Scientist: What is the starting design, and how does it sit? The target is enoyl-CoA hydratase: MAEPKIFTSAQELRDAVGEELGHSDWLEIDQTRIDRFAEATGDHQWIHVDPERAAAGPFGRPIAHGYLTLSLLPVLVPQVLQVEGAKMGINYGTNKVRFPSPVPVGSRLRATAVLRSVEEAGGGVQVTALVTVEREDGDKPACVAESVSRYYF
The binder is a 92-residue minibinder: SSYREQALEIIKELRDLYIAGASLKVLKEALEEAAERVYDFYKKAEGDERKKLKKAAEALKRALKVDPDTQLAYAYYIIGVLDDDSDIGGFQ

Predicted starting complex, target first:
């Protein structure tokens, strides 16, 4: 069972820069989830939603959209770190995002994180975290994203 | 340049032909030539480079047996295998 690192102040966040924060639990990616993401976004490319055609393809099975994997951060990252005691926390966006390897149907994913910086911004603090989403059976990450958040204590 | 880098350039050119909508004859000839050349590089390479080229050569052999749209998927896969700086996320 994952236990997130809890931060209650800007100073605690600054003190943890460079520290590996642990990991989330594994999350299995099934075809139902992929199909729902395809419906929501309109991205019905055969590599995601056509099992028969995907069987002949390079991955042998449908693969998740790269953006689906990125979209899981709000489910995975709170299992790695949480900020308590802030008046407001904002998903400010991302910097660089990469998808080094595919996520075939049935893969299990989990996230880890390292805080890269904590800077004053607009009356609060801006936290940049490097989030890595790994596959249980993979050598390369499924996603590497530099997440940017702001907290107002 | 290394055998891996030469193979990567061949596959990028092949991908570009598919994206540009080249004729089926042009695509078939390019794919067959790519498969032959990459296999030759694999036979000559050693170490980690050889392992990557083996995966690329095997993928090209499978690509010869499928339709052009699926062949484009193989091209992206092979680029991901051969290019240390790229990722398959571009084929999402």
């Amino acid at each position: 069972m994952a236990e997130p690192k809890i931060f209650t102040s800007a100073q605690e966040l600054r003190d943890a820069v460079g520290e590996e924060l642990g990991h989330s639990d594994w999350l299995e990616i099934d075809q139902t989830r992929i199909d729902r993401f395809a419906e929501a976004t309109g991205d019905h490319q055969w590599i995601h939603v056509d099992p028969e055609r995907a069987a002949a393809g390079p991955f042998g099975r449908p693969i998740a959209h790269g953006y689906l994997t990125l979209s899981l951060l709000p489910v995975l990252v709170p299992q790695v770190l949480q900020v308590e005691g802030a008046k407001m926390g904002i998903n400010y966006g991302t910097n660089k995002v990469r998808f080094p390897s595919p996520v075939p149907v049935g893969s299990r994913l989990r996230a880890t994180a390292v805080l890269r910086s904590v800077e004053e911004a607009g009356g609060g603090v801006q936290v940049t975290a490097l989030v890595t989403v790994e596959r249980e059976d993979g050598d390369k990450p499924a996603c590497v994203a530099e997440s940017v958040s702001r907290y107002y204590f | 340049s290394s055998y891996r880098e030469q193979a990567l350039e061949i596959i990028k050119e092949l991908r570009d032909l598919y994206i540009a909508g080249a004729s089926l004859k042009v695509l078939k000839e390019a794919l067959e030539e790519a498969a032959e050349r990459v296999y030759d590089f694999y036979k000559k390479a050693e170490g980690d480079e050889r392992k990557k080229l083996k995966k690329a050569a095997e993928a090209l052999k499978r690509a010869l047996k499928v339709d052009p749209d699926t062949q484009l998927a193989y091209a992206y896969y092979i680029i991901g295998v051969l290019d240390d700086d790229s990722d398959i996320g571009g084929f999402q």

Colleague: Every structure and binding outcome here comes from computation, not experiment. The binder's fourth helix lays T70, A73, Y74 and Y77 across a patch formed by target W46 and A56 through F59. Binder D67 and D69 form salt bridges with target R53. The binder's tail runs along target R98 to P102 and ends near target I47 and H48.

Scientist: What happens with R62Y and A73W in the binder?

Colleague: The variant ranks far worse, with no reliable pose. R62, in the third helix, only grazes the target, whereas A73 nestles against target W46 and P58. Tryptophan probably crowds a space suited to a small side chain, though the two changes aren't separated.

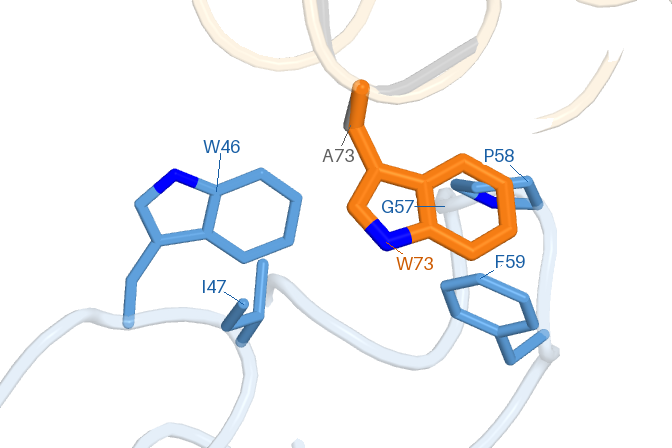
A73W overlaid on the earlier pose near target W46, P58 and F59, with the old side chain gray, the new one orange and target residues blue. The close-ups each come from a single predicted structure, whose polar contacts are dashed; the description keeps to bonds found in a majority of the models.

Scientist: And D67W with Y74V?

Colleague: Predicted affinity is far lower, and the binder's placement becomes uncertain. Tryptophan cannot replace D67's salt bridge to target R53. Y74 hydrogen-bonds to the backbone of target A56 and G57 and rests on G57 and P58, and valine lacks both its reach and its hydroxyl. Either loss could matter.

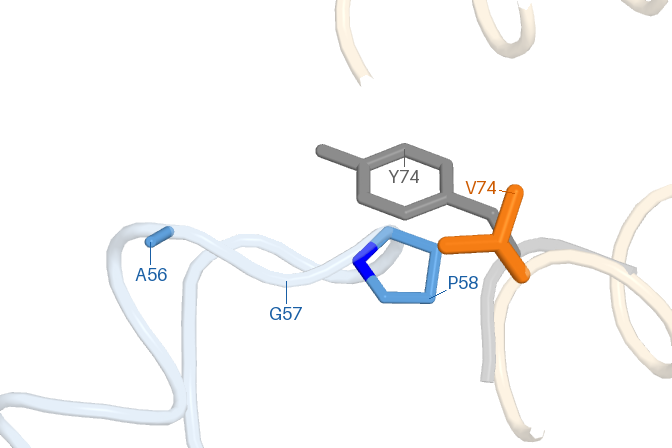
Y74V overlaid on the earlier pose beside target A56, G57 and P58.

Scientist: What about Y74L and F91L?

Colleague: This ranks far worse, again without a dependable pose. In the tail, leucine replaces a ring that touches target I47. At binder position 74, it stays hydrophobic but offers no side-chain hydrogen bond to the target backbone, a plausible cost.

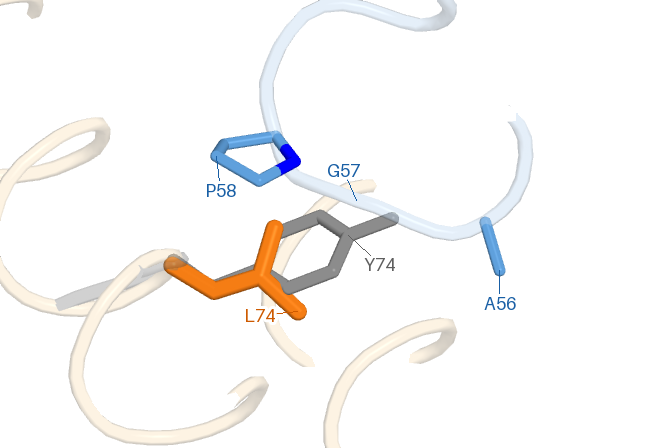
Y74L beside target A56, G57 and P58.

Scientist: Suppose F91L comes with T70I.

Colleague: That ranks better and becomes the working design. I70 keeps threonine's contact with target W46 and adds A56, suggesting that a nonpolar side chain suits this spot. L91 touches target F59 as well as I47. The tail also shifts: the backbones of D84 and S86 bond to target K140, and I88's backbone bond moves from target F99 to P100. Neither change earns sole credit, but Y74L now looks like the previous variant's problem.

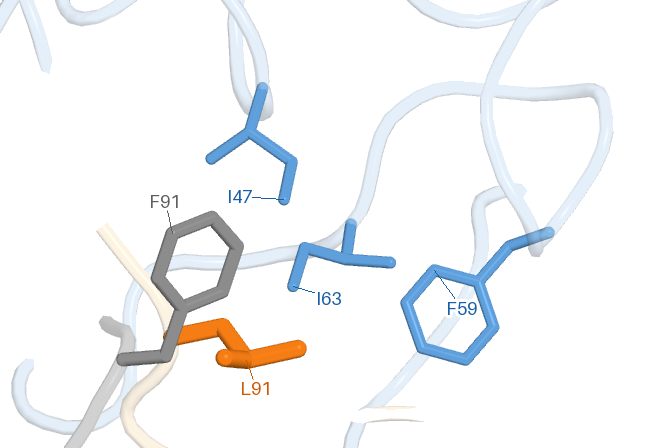
F91L among target I47, F59 and I63.

Scientist: How do D69E and Y77K fare?

Colleague: They rank far worse than the working design, and no trustworthy pose emerges. D69 now only brushes target W46 and R53, while Y77 covers target P58 and F59. Putting a charged lysine on that nonpolar surface is the likelier cause.

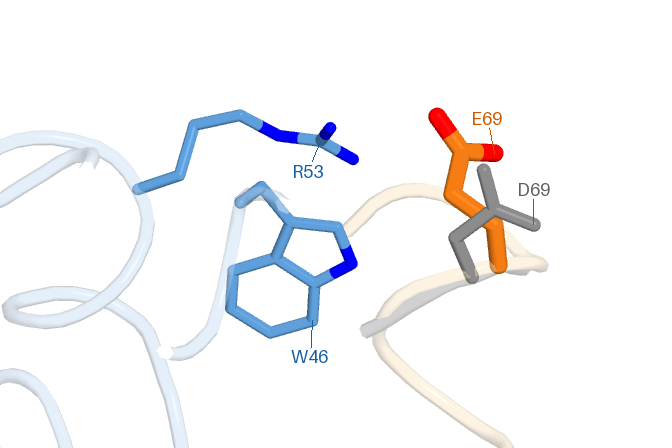
D69E overlaid on the earlier pose near target W46 and R53.

Scientist: And D69E with K54E?

Colleague: The ranking is about the same, so neither is kept. The longer E69 forms a salt bridge with target R53, to no evident benefit, and binder position 54, in the third helix, makes no lasting contact either way. This points to Y77K behind the preceding drop.

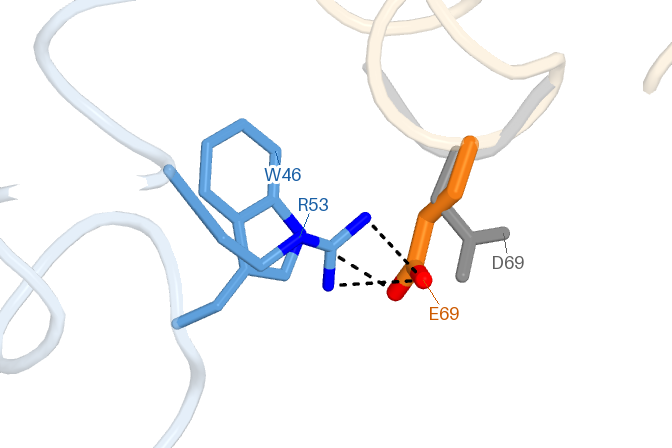
D69E beside target W46 and R53.

Scientist: What do A73S and Q92Y do?

Colleague: They lower predicted affinity. The more polar S73 keeps target P58 but loses W46. At the tail's tip, Y92 trades glutamine's hydrogen bond to target Q45 for packing against target I47, H48 and I63. Meanwhile L91 leaves target I47, and I88 loses its backbone bond to target P100. New bonds to target K140 apparently don't compensate.

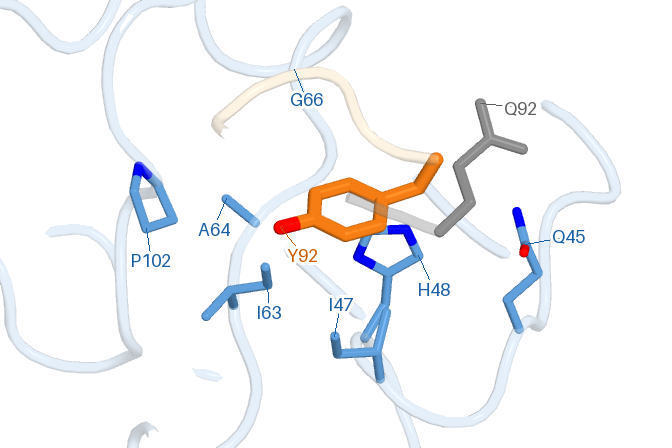
Q92Y near target Q45, I47, H48 and I63.

Scientist: How about D87E and L91F?

Colleague: The pair ranks worse. E87 leaves target P100 for a salt bridge with target R98, and F91 touches target I47 but not F59. The tail loses backbone bonds to target K140 and P100, which may outweigh the added charge pair.

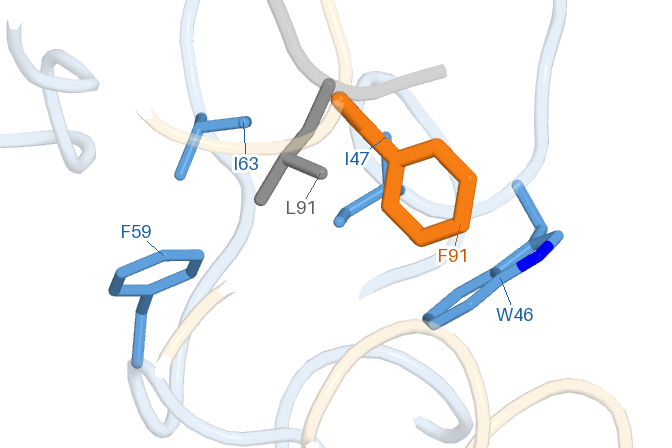
L91F near target W46, I47, F59 and I63.

Scientist: What comes of S86A with Q92F?

Colleague: Predicted affinity is far higher, and both changes join the working design. A86 preserves the bond to target K140, which uses the binder's backbone and needs no hydroxyl. Where glutamine engages target Q45, F92 lies against target W46 and I47 while its backbone bonds to target Q45 and H48. I88 also gains target F59. The ring's hydrophobic packing seems the main gain, though it isn't tested alone.

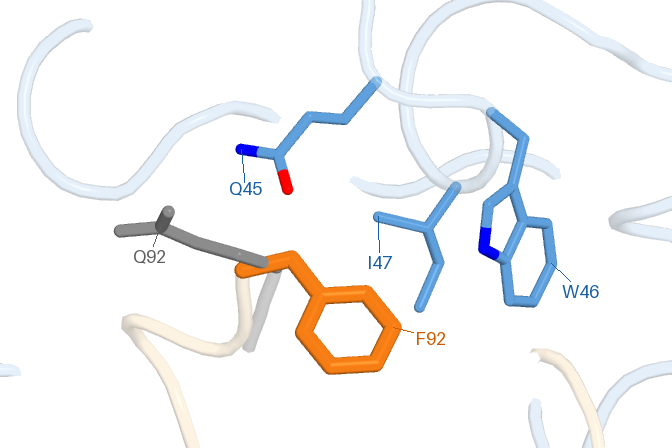
Q92F beside target Q45, W46 and I47.

Scientist: Then D84W and F92N?

Colleague: That variant ranks worse. In the tail, W84 keeps the backbone bond to target K140 and adds packing on target D139 and K140. N92 touches target Q45 and bonds to H48, but gives up W46 and I47. Losing the ring probably costs more than tryptophan returns.

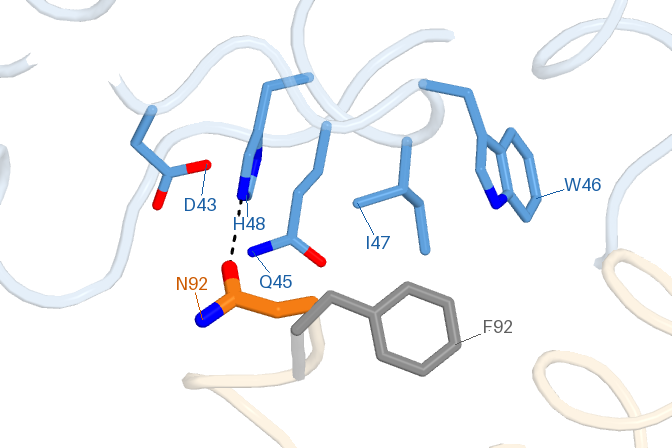
F92N near target Q45, W46, I47 and H48.

Scientist: What about I88L with F92P?

Colleague: Predicted affinity falls a long way. L88 retains target P102 but loses F59 and the backbone bond to P100. P92 holds only a backbone bond to target H48, and D87 stops packing against target F99 and P100. Altered branching and a rigid proline may together unseat the tail.

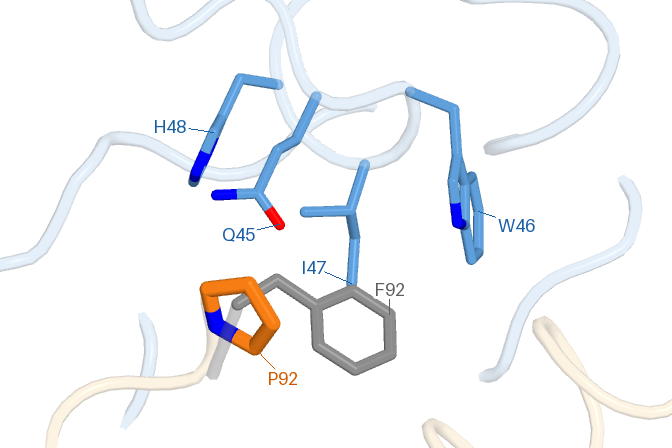
F92P near target Q45, W46, I47 and H48.

Scientist: And A22V with I88V?

Colleague: It ranks worse. Binder position 22, in a loop, has no stable contact before or after. V88 keeps the backbone bond to target P100 but, one carbon smaller, misses target F59 and P102. That lost packing is the likelier explanation.

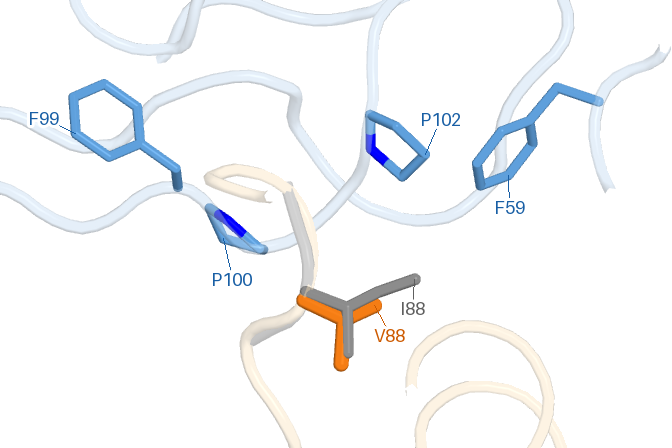
I88V among target F59, F99, P100 and P102.

Scientist: How does D67L with Y74H compare?

Colleague: It ranks far worse. L67 forfeits the salt bridge to target R53. H74 still rests on target G57 and P58 and bonds to the backbone of A56, but loses the bond to G57. I88 also slips off target F59. The polar contacts seem important, though their shares are unclear.

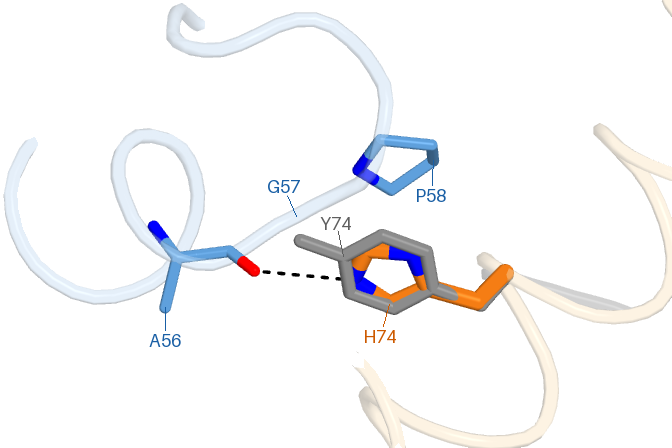
Y74H beside target A56, G57 and P58.

Scientist: What of Y77I and D87F?

Colleague: Predicted affinity is much lower, with no settled pose to inspect. Isoleucine removes the broad ring over target P58 and F59, and phenylalanine removes the charge that pairs with target R98. Hydrophobicity alone seems a poor substitute at one or both sites.

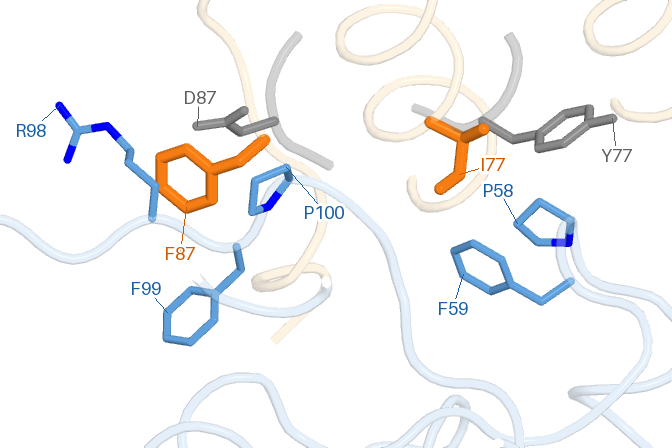
D87F and Y77I near target P58, F59, R98, F99 and P100.

Scientist: And A73V with L91E?

Colleague: The ranking is essentially unchanged, so the working design stays. V73 touches target W46 and P58 as alanine does. E91 loses leucine's contact with target F59, I88 loses it too, and F92 trades target I47 for I63. A new backbone bond between binder G90 and target F99 may offset the losses.

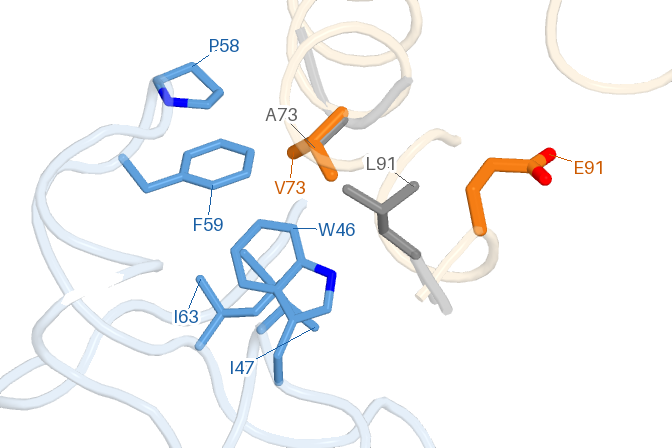
A73V and L91E near target W46, I47, P58, F59 and I63.

Scientist: What if A73V comes with I88V?

Colleague: That ranks worse. V73 adds target I47 to its contacts, but V88 again misses target F59 and P102. Both variants carrying I88V decline, which suggests isoleucine's extra reach matters.

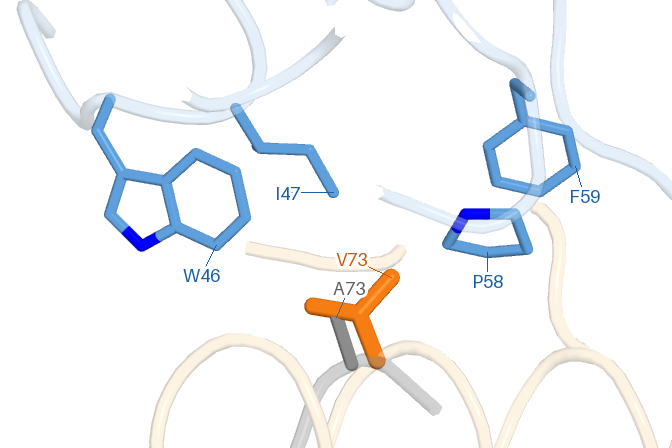
A73V among target W46, I47, P58 and F59.

Scientist: Which design ranks best overall?

Colleague: The working design carrying T70I, S86A, F91L and Q92F. It ranks far better than the start, and its interface is predicted with confidence. Its sequence is: SSYREQALEIIKELRDLYIAGASLKVLKEALEEAAERVYDFYKKAEGDERKKLKKAAEALKRALKVDPDIQLAYAYYIIGVLDDDADIGGLF

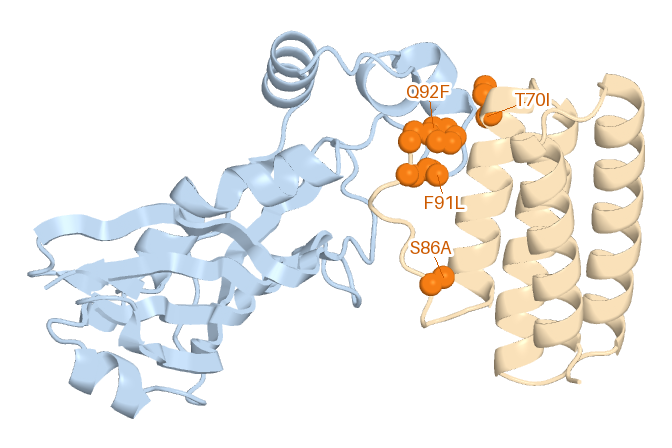
The whole complex, with the target pale blue, the binder pale orange and side chains that differ from the start as orange spheres.

Scientist: So what does this target want from a binder?

Colleague: The predictions favor a helix covering target W46 and A56 through F59, with nonpolar isoleucine at binder position 70, alanine or valine at 73, and tyrosines at 74 and 77. They also favor aspartates at 67 and 87, facing target R53 and R98. The tail does best with backbone bonds to target F99, P100 and K140, isoleucine at 88, and phenylalanine at 92 against target W46 and I47. Binder positions 69 and 91 look more forgiving.

Since the changes come in pairs, these preferences are inferences. With that caution, the predictions argue against great bulk at 73, replacing either tyrosine, removing the charge at 67 or 87, shortening 88, or putting a small polar residue or proline at 92.